# An antibody Fv against a Streptomyces NERD domain-containing protein

The binder covered two helical stretches and the adjoining loops of a NERD domain-containing protein from Streptomyces. On this surface, small alanine and glycine residues lay among charged and polar side chains.

Target sequence, possibly a single domain of the protein: MPAPGETLVRVTRSGGFAGETHTLVVQGDGSWSRLDAKAGPEGAGKLSEQGLAALRTALREADFARLPGIATGGPTIYDGFFYTFVHGGYEVAGEQESLPPALVRVVDALPPFTQD

Starting Fv: VH: DVQLQESGPSLVKPSQTLSLTCSVTGDSITDDFWSWIRKFPGNRLEYMGFVGQSGGTDYNPSLKSRISITRDTSKNQYYLDLNSVTTEDTATYYCANLLLDYWGQGTLVTVSA VL: DIVLTQSPATLSVTPGNSVSLSCRASQSVDYDLHWYQQKSHESPRLLIKYASTLESGIPSRFSGSGSGTDFTLSINSVETEDFGMYFCQQSATFNPTFGGGTKLEIK

Computed backbone of the complex, before any changes:
Amino acid sequence: MPAPGETLVRVTRSGGFAGETHTLVVQGDGSWSRLDAKAGPEGAGKLSEQGLAALRTALREADFARLPGIATGGPTIYDGFFYTFVHGGYEVAGEQESLPPALVRVVDALPPFTQD
Amino acid sequence: DVQLQESGPSLVKPSQTLSLTCSVTGDSITDDFWSWIRKFPGNRLEYMGFVGQSGGTDYNPSLKSRISITRDTSKNQYYLDLNSVTTEDTATYYCANLLLDYWGQGTLVTVSA
Amino acid sequence: DIVLTQSPATLSVTPGNSVSLSCRASQSVDYDLHWYQQKSHESPRLLIKYASTLESGIPSRFSGSGSGTDFTLSINSVETEDFGMYFCQQSATFNPTFGGGTKLEIK
């Protein structure tokens, strides 16, 4: 488990209907920041204990060292999202429909990429 | 002070759907993770799955073809549906949060012809 | 699935003595191992989370240790209210599993 000030995961989501980029940075204690495309702050908060547990389980199951750096092969979706995940010194990126199930679970355990 | 309470039938016939409700008080279910667990005769515990924030679910692979966990945030309730039950589904069913530190009192469901 | 094997299946003890309960995992769960007590007609009660962290409200005579695949629950100076079933549970995956339990009974 990373120390309270250490980054657990950084996830950038880009694209979508609006073409926007947002980054979530989650620390080892579950505190998080949301950043815009220029790395400007948009929000902050803290995951519940259950949310942090779900996120850590998803990251462990994903086993980033064994993932391809770019997930491909899923259907192309008009206005879909593209994701970049940084965890444990590894970087994995992919289109929304190409993400392996464990990375989908990572996204599902994160706070929202946009307000509301 | 989170409290969970199971409700539903105590007897279900084979091949039918077992449907249970968990009523949660003391906290909103909307932004959290909620589980179902069962205990068979002989003290074997089995985690069944959860529903989390945004309505996403994750199920025990052995049950994945038969199980559905859903929620109604306006009633602050979540639900278990287990299809095509057999006598082997006889168990005490518990609702709980994801971390399993808050449990309902449990409800015995018997599957019998 | 990660199989958790608890031993012994039954442990008889005279109140006042100390005991240790074992849980072994079929693969590493790091420290994602938790201990529960269940008495007759009650719901499970969390005692120890993450191998060694005592849950709020649990007496300090309970303690946990271990990591990886081997874990121990210790009860110092067993009291009469401690008799019942004890289960370990892993949360290292989205398919959590429980051990088969150890029954702690009066000698």

Every structure and binding outcome described here was predicted by computation, and none was measured. Residues are numbered sequentially along each chain, without an antibody numbering scheme.

In the starting model, heavy-chain Asp32, Phe33, Asn97, Leu98 and Leu99 surrounded target Gln50, while heavy-chain CDR-H2 reached the stretch from target Arg105 to Leu110. The light chain lay along target Thr57, Arg60 and Glu61. Each variant was built from, and compared with, the best design up to that point, called the parent sequence.

## Heavy-chain CDR-H2 and the light-chain contacts with target Arg60

The first variant combined heavy-chain p.Gln53Ile and p.Ser54Lys with light-chain p.Asp32Glu and p.Ala92Phe, and it outperformed the starting design in silico. Heavy-chain Ile53 gave up the glutamine's hydrogen bonds to the target backbone at Asp108, Ala109 and Leu110, while heavy-chain Lys54 gained one at target Val107. Light-chain Glu32 formed a salt bridge with target Arg60 that the shorter aspartate had not made. Light-chain Phe92 rested against the same arginine and hydrogen-bonded to it through the binder backbone, where alanine had only grazed the surface. All four mutations were carried forward, and their contributions could not be separated.

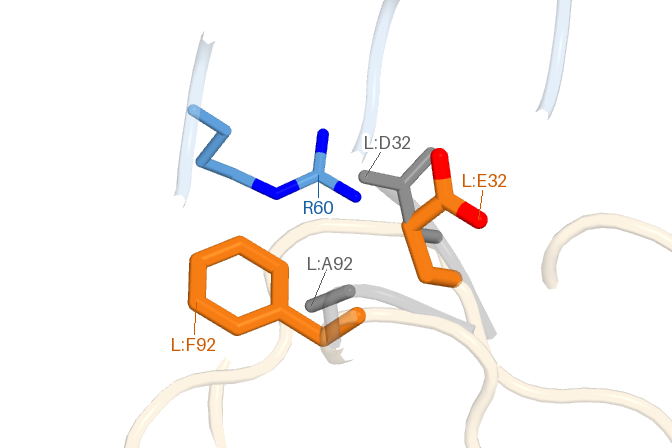
Light-chain p.Ala92Phe and p.Asp32Glu beside target Arg60, with old side chains in gray, new ones in orange and the target in blue. Throughout, dashed lines are the polar contacts of just the one model drawn; some don't hold up in repeat predictions, and the text doesn't count them.

## The CDR-H3 and CDR-L3 loops

With heavy-chain p.Leu98Thr, predicted affinity fell sharply. Leu98 had lain against target Gln50 and Ala54, its backbone hydrogen-bonded to Gln50, whereas the variant could not be placed reliably on the target. A shorter, polar, beta-branched side chain probably filled this space poorly, and leucine was retained.

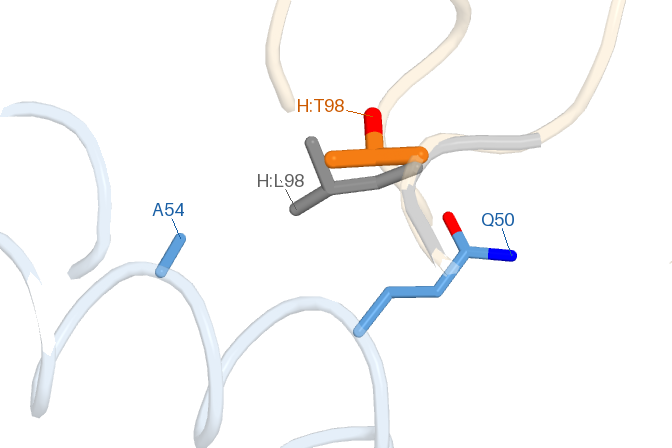
Heavy-chain p.Leu98Thr with target Gln50 and Ala54.

Light-chain p.Phe94His came out ahead in the prediction and entered the parent sequence. Phenylalanine had spread across target Ala54, Thr57, Ala58, Glu61 and Arg105. Histidine touched only Glu61 and Arg105, but added a side-chain hydrogen bond to Glu61 alongside the existing backbone one. Elsewhere, heavy-chain Lys54 met target Asp108, and heavy-chain Asp58 lost its salt bridge to target Arg105. A polar ring may have suited these charged surroundings better.

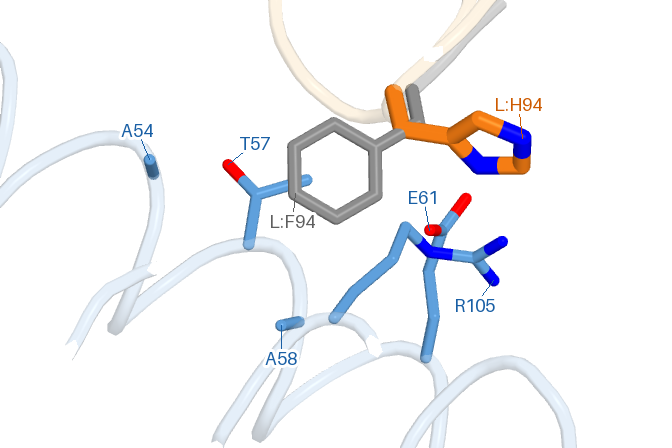
Light-chain p.Phe94His among target Ala54, Thr57, Ala58, Glu61 and Arg105.

## The surfaces around target Gln50 and Glu61

The heavy-chain p.Phe33Tyr variant was a poorer predicted binder and was set aside. Both rings covered target Gln50, Gly51 and Ala54, but tyrosine lost the contact with target Ala109. The added hydroxyl may have kept the ring from settling between the two helical stretches.

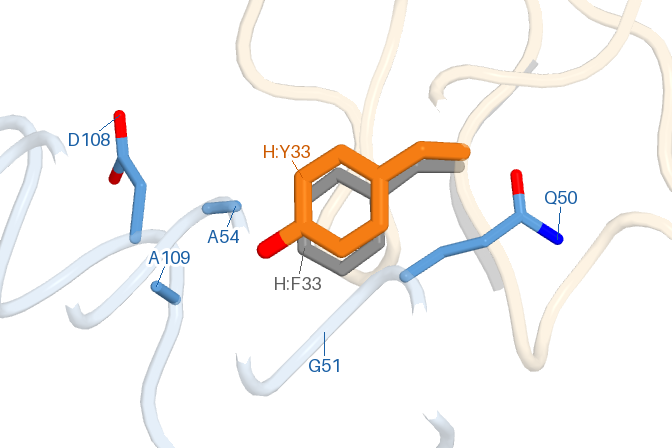
Heavy-chain p.Phe33Tyr with target Gln50, Gly51, Ala54, Asp108 and Ala109.

Heavy-chain p.Asp32Arg came out far behind the parent sequence in the prediction. Aspartate had hydrogen-bonded to target Ser48 and leaned on target Gln50, and with arginine no dependable binding arrangement emerged. A long cation was presumably a poor substitute for a short hydrogen-bond acceptor, so aspartate stayed.

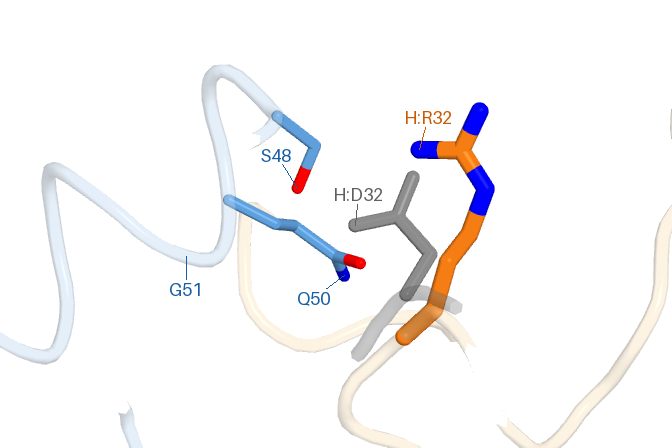
Heavy-chain p.Asp32Arg near target Ser48, Gln50 and Gly51.

Light-chain p.Thr93Lys underperformed by a wide margin in silico and was dropped. Both residues merely brushed target Thr57 and Glu61, so their own contacts did not explain the result. The neighboring light-chain His94 lost its side-chain hydrogen bond to Glu61, and heavy-chain Asn97 lost its bond to target Gln50, suggesting an indirect disturbance. The salt bridge from heavy-chain Asp58 to target Arg105 returned.

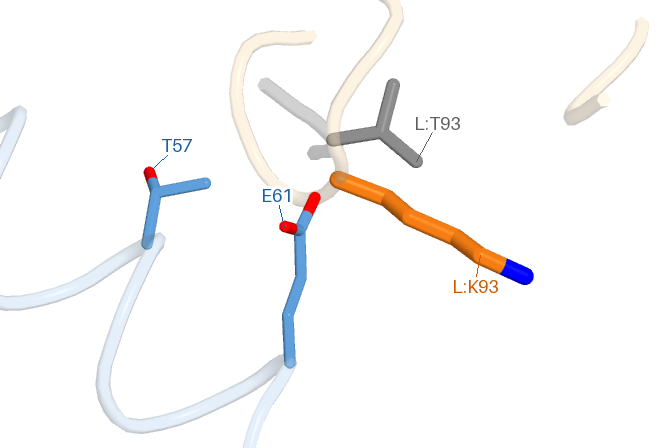
Light-chain p.Thr93Lys beside target Thr57 and Glu61.

Heavy-chain p.Asp32His lowered predicted affinity and was not kept. Histidine lost the aspartate's hydrogen bond to target Ser48 and only skimmed target Gln50. Heavy-chain Asn97 and Leu99 also lost their hydrogen bonds to Gln50. New bonds from the heavy-chain Phe33 backbone to Gln50, and from heavy-chain Lys54 to the target Pro111 backbone, apparently did not compensate.

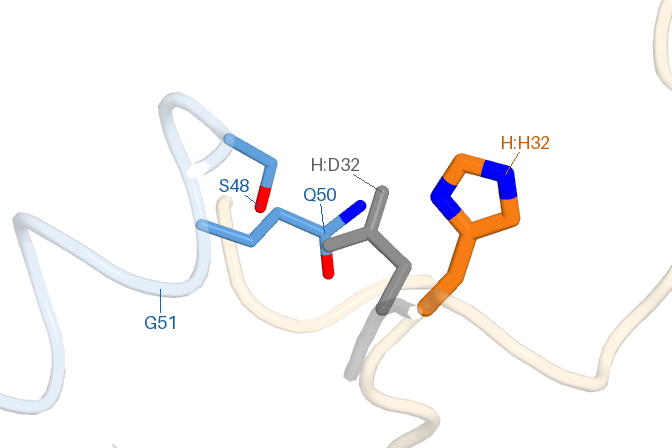
Heavy-chain p.Asp32His near target Ser48, Gln50 and Gly51.

The heavy-chain p.Phe33Leu variant came out behind in the prediction, leaving phenylalanine in place. Leucine still met target Gln50 but no longer reached Gly51, Ala54 or Ala109. Light-chain Glu32 gained packing against target Arg60, while heavy-chain Asn97 and light-chain His94 lost side-chain hydrogen bonds. A flat ring seemed better able to cover these small target residues.

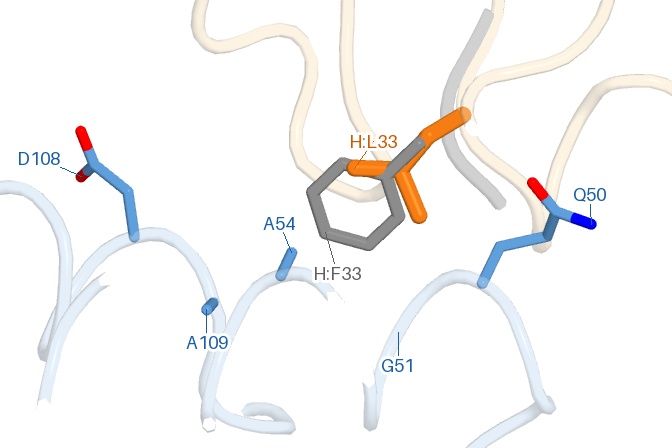
Heavy-chain p.Phe33Leu with target Gln50, Gly51, Ala54, Asp108 and Ala109.

Heavy-chain p.Asp31Asn, p.Lys54Arg and p.Leu99Arg, together with light-chain p.His94Pro, produced a much poorer predicted binder, and none was retained. The model gave no trustworthy placement. In the parent sequence, heavy-chain Asp31 had scarcely reached target Ser48, heavy-chain Lys54 had bonded to the target backbone at Val107 and Leu110, and heavy-chain Leu99 had covered target Glu49 and Gln50. Proline lacks the amide hydrogen that light-chain His94 likely donated to target Glu61, but no single mutation could be blamed.

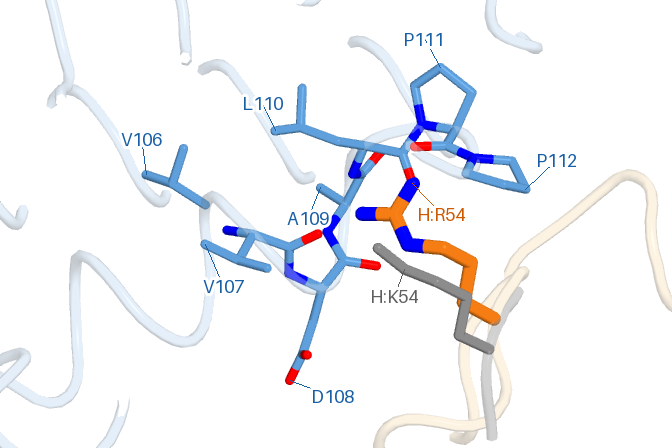
Heavy-chain p.Lys54Arg, overlaid on the earlier design's pose, beside target Val106 through Pro112.

Light-chain p.His94Asn caused a steep fall in predicted affinity and was rejected. Asparagine kept the backbone hydrogen bond to target Glu61 but lost the side-chain one. It also touched target Thr57 instead of Arg105, which paired with heavy-chain Asp58 again. Polarity without a ring appeared insufficient here.

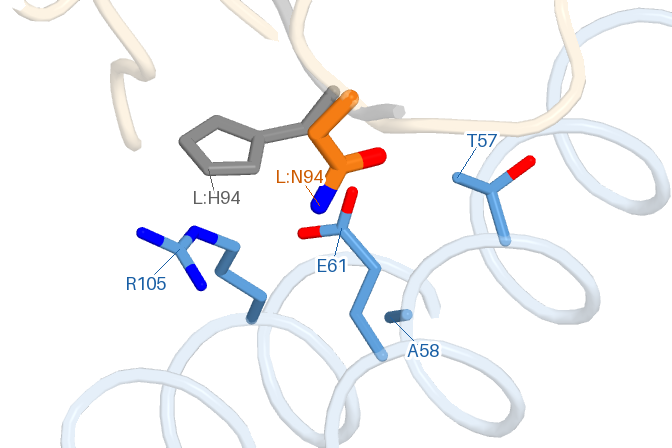
Light-chain p.His94Asn among target Thr57, Ala58, Glu61 and Arg105.

Heavy-chain p.Asp32Glu finished about level in the prediction, and the parent sequence was unchanged. Glutamate preserved the hydrogen bond to target Ser48 and added one to target Gln50, while heavy-chain Asn97 lost its own bond to Gln50. Set against arginine and histidine, this suggested that the carboxylate mattered more than its exact reach.

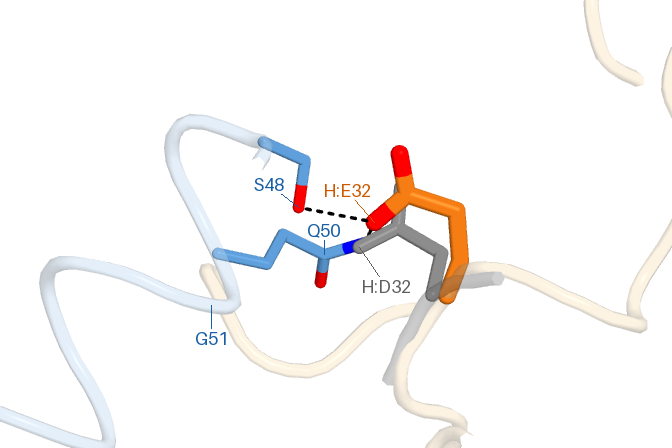
Heavy-chain p.Asp32Glu near target Ser48, Gln50 and Gly51.

The light-chain p.His94Trp variant greatly underperformed in silico and was discarded. Tryptophan covered target Thr57 and Ala58 as well as Glu61 and Arg105, but hydrogen-bonded to Glu61 only through its backbone. Heavy-chain Asp58 regained its salt bridge, while heavy-chain Lys54 lost its hold on target Asp108 and Leu110. The bulky ring may have shifted the Fv on the target.

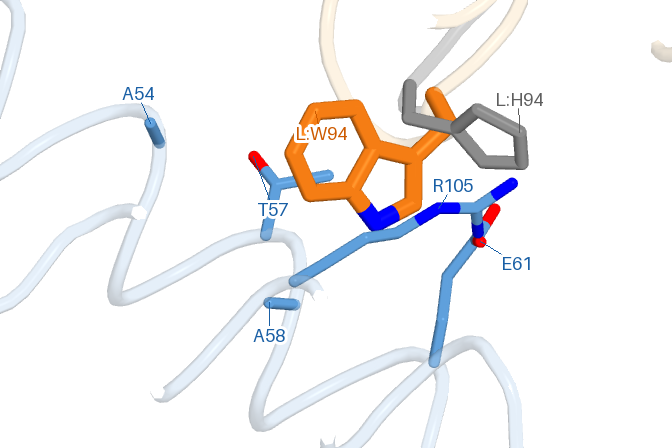
Light-chain p.His94Trp among target Ala54, Thr57, Ala58, Glu61 and Arg105.

## Target Asp108 and the base of CDR-L3

With heavy-chain p.Gly56Ala, predicted affinity rose, and the mutation was carried forward. Glycine had made only glancing contact with target Asp108, whereas alanine sat against it. The added methyl group plausibly filled a small gap. The gain came even though heavy-chain Lys54 left Asp108 and heavy-chain Asn97 lost its hydrogen bond to target Gln50 in this model.

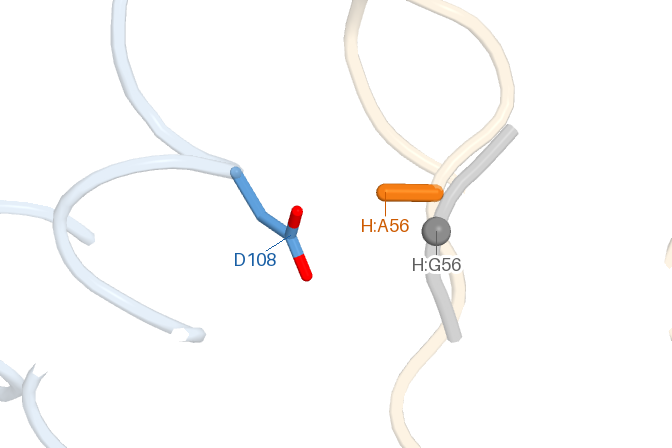
Heavy-chain p.Gly56Ala beside target Asp108.

Light-chain p.Pro96Lys gave a better predicted binder, which became the parent sequence. Neither proline nor lysine made lasting contact with the target, so the contacts offered no explanation. An effect on the shape of CDR-L3 or on the pairing of the two chains was possible.

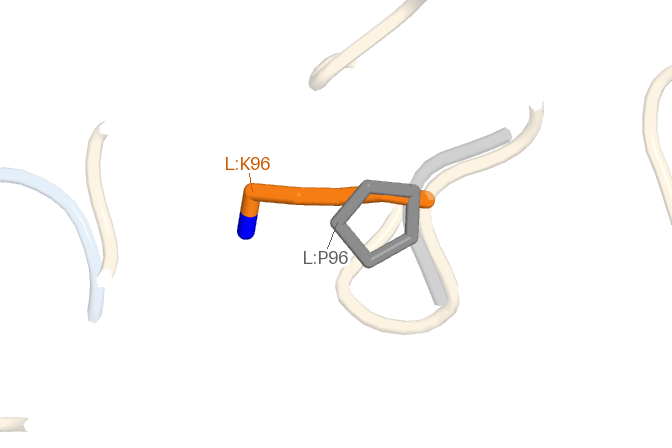
Light-chain p.Pro96Lys, with no target residue near enough to be drawn.

## Aromatic side chains near target Ala54

Heavy-chain p.Phe33His underperformed the parent sequence in silico and was not adopted. Histidine kept contact with target Gln50 and Ala54 but lost Gly51 and Ala109, although the heavy-chain Leu98 backbone gained a hydrogen bond to Gln50. Like tyrosine and leucine, it failed to reach target Ala109, which suggested that phenylalanine's value lay in spanning both helical stretches.

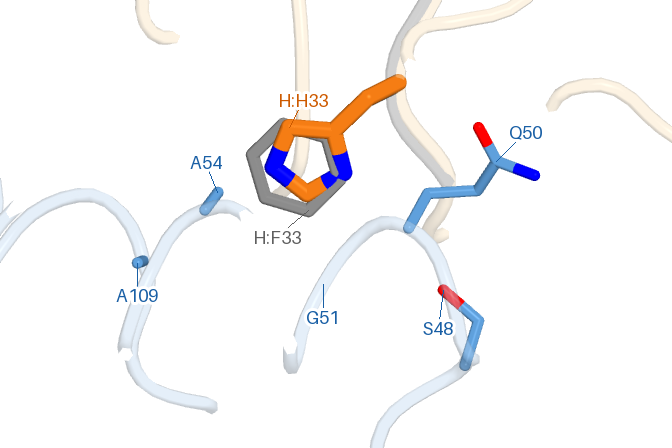
Heavy-chain p.Phe33His with target Ser48, Gln50, Gly51, Ala54 and Ala109.

Light-chain p.His94Phe, which restored the starting residue, came out behind in the prediction, so histidine remained. Phenylalanine again reached target Ala54, Thr57 and Ala58, but heavy-chain Lys54 lost its bonds to the target backbone and heavy-chain Ala56 left target Asp108. In this parent sequence, histidine showed no side-chain hydrogen bond to target Glu61, so that bond alone could not explain its advantage. Its compact ring may also have let the heavy chain sit more favorably.

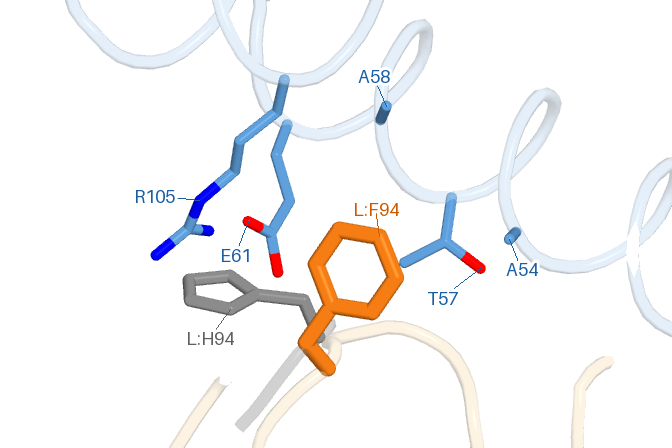
Light-chain p.His94Phe among target Ala54, Thr57, Ala58, Glu61 and Arg105.

## The interface as a whole

The best design carried heavy-chain p.Gln53Ile, p.Ser54Lys and p.Gly56Ala with light-chain p.Asp32Glu, p.Ala92Phe, p.Phe94His and p.Pro96Lys. It far outperformed the starting Fv in silico, and its interface was predicted with confidence.

Final Fv: VH: DVQLQESGPSLVKPSQTLSLTCSVTGDSITDDFWSWIRKFPGNRLEYMGFVGIKGATDYNPSLKSRISITRDTSKNQYYLDLNSVTTEDTATYYCANLLLDYWGQGTLVTVSA VL: DIVLTQSPATLSVTPGNSVSLSCRASQSVDYELHWYQQKSHESPRLLIKYASTLESGIPSRFSGSGSGTDFTLSINSVETEDFGMYFCQQSFTHNKTFGGGTKLEIK

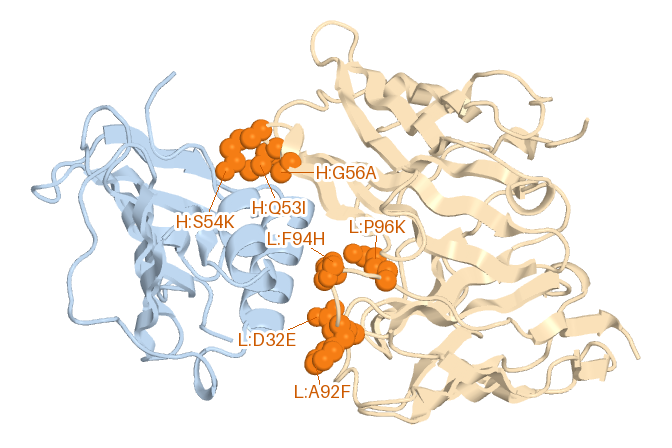
The final complex, with the target in pale blue, the binder in pale orange and side chains that differ from the start as orange spheres.

The predictions favored a binder that enclosed target Gln50. This called for a carboxylate at heavy-chain position 32 to reach target Ser48, phenylalanine at heavy-chain 33 to span the helices, and leucine at heavy-chain 98, flanked by Asn97 and Leu99. At target Glu61 and Arg105, they favored a compact polar ring, histidine, at light-chain 94. Alanine was preferred to glycine at heavy-chain 56, against target Asp108, and lysine to proline at light-chain 96, away from direct contact. Four residues were supported only as a group: light-chain Glu32 and Phe92 at target Arg60, and heavy-chain Ile53 and Lys54 around target Leu110.

The predictions disfavored arginine or histidine at heavy-chain 32, each replacement tried at heavy-chain 33, threonine at heavy-chain 98, lysine at light-chain 93, and asparagine or larger rings at light-chain 94. Neither broader contact at light-chain 94 nor recovery of the salt bridge to target Arg105 was enough to raise predicted affinity, which appeared to depend on side chains that fitted their own site while leaving both chains well seated.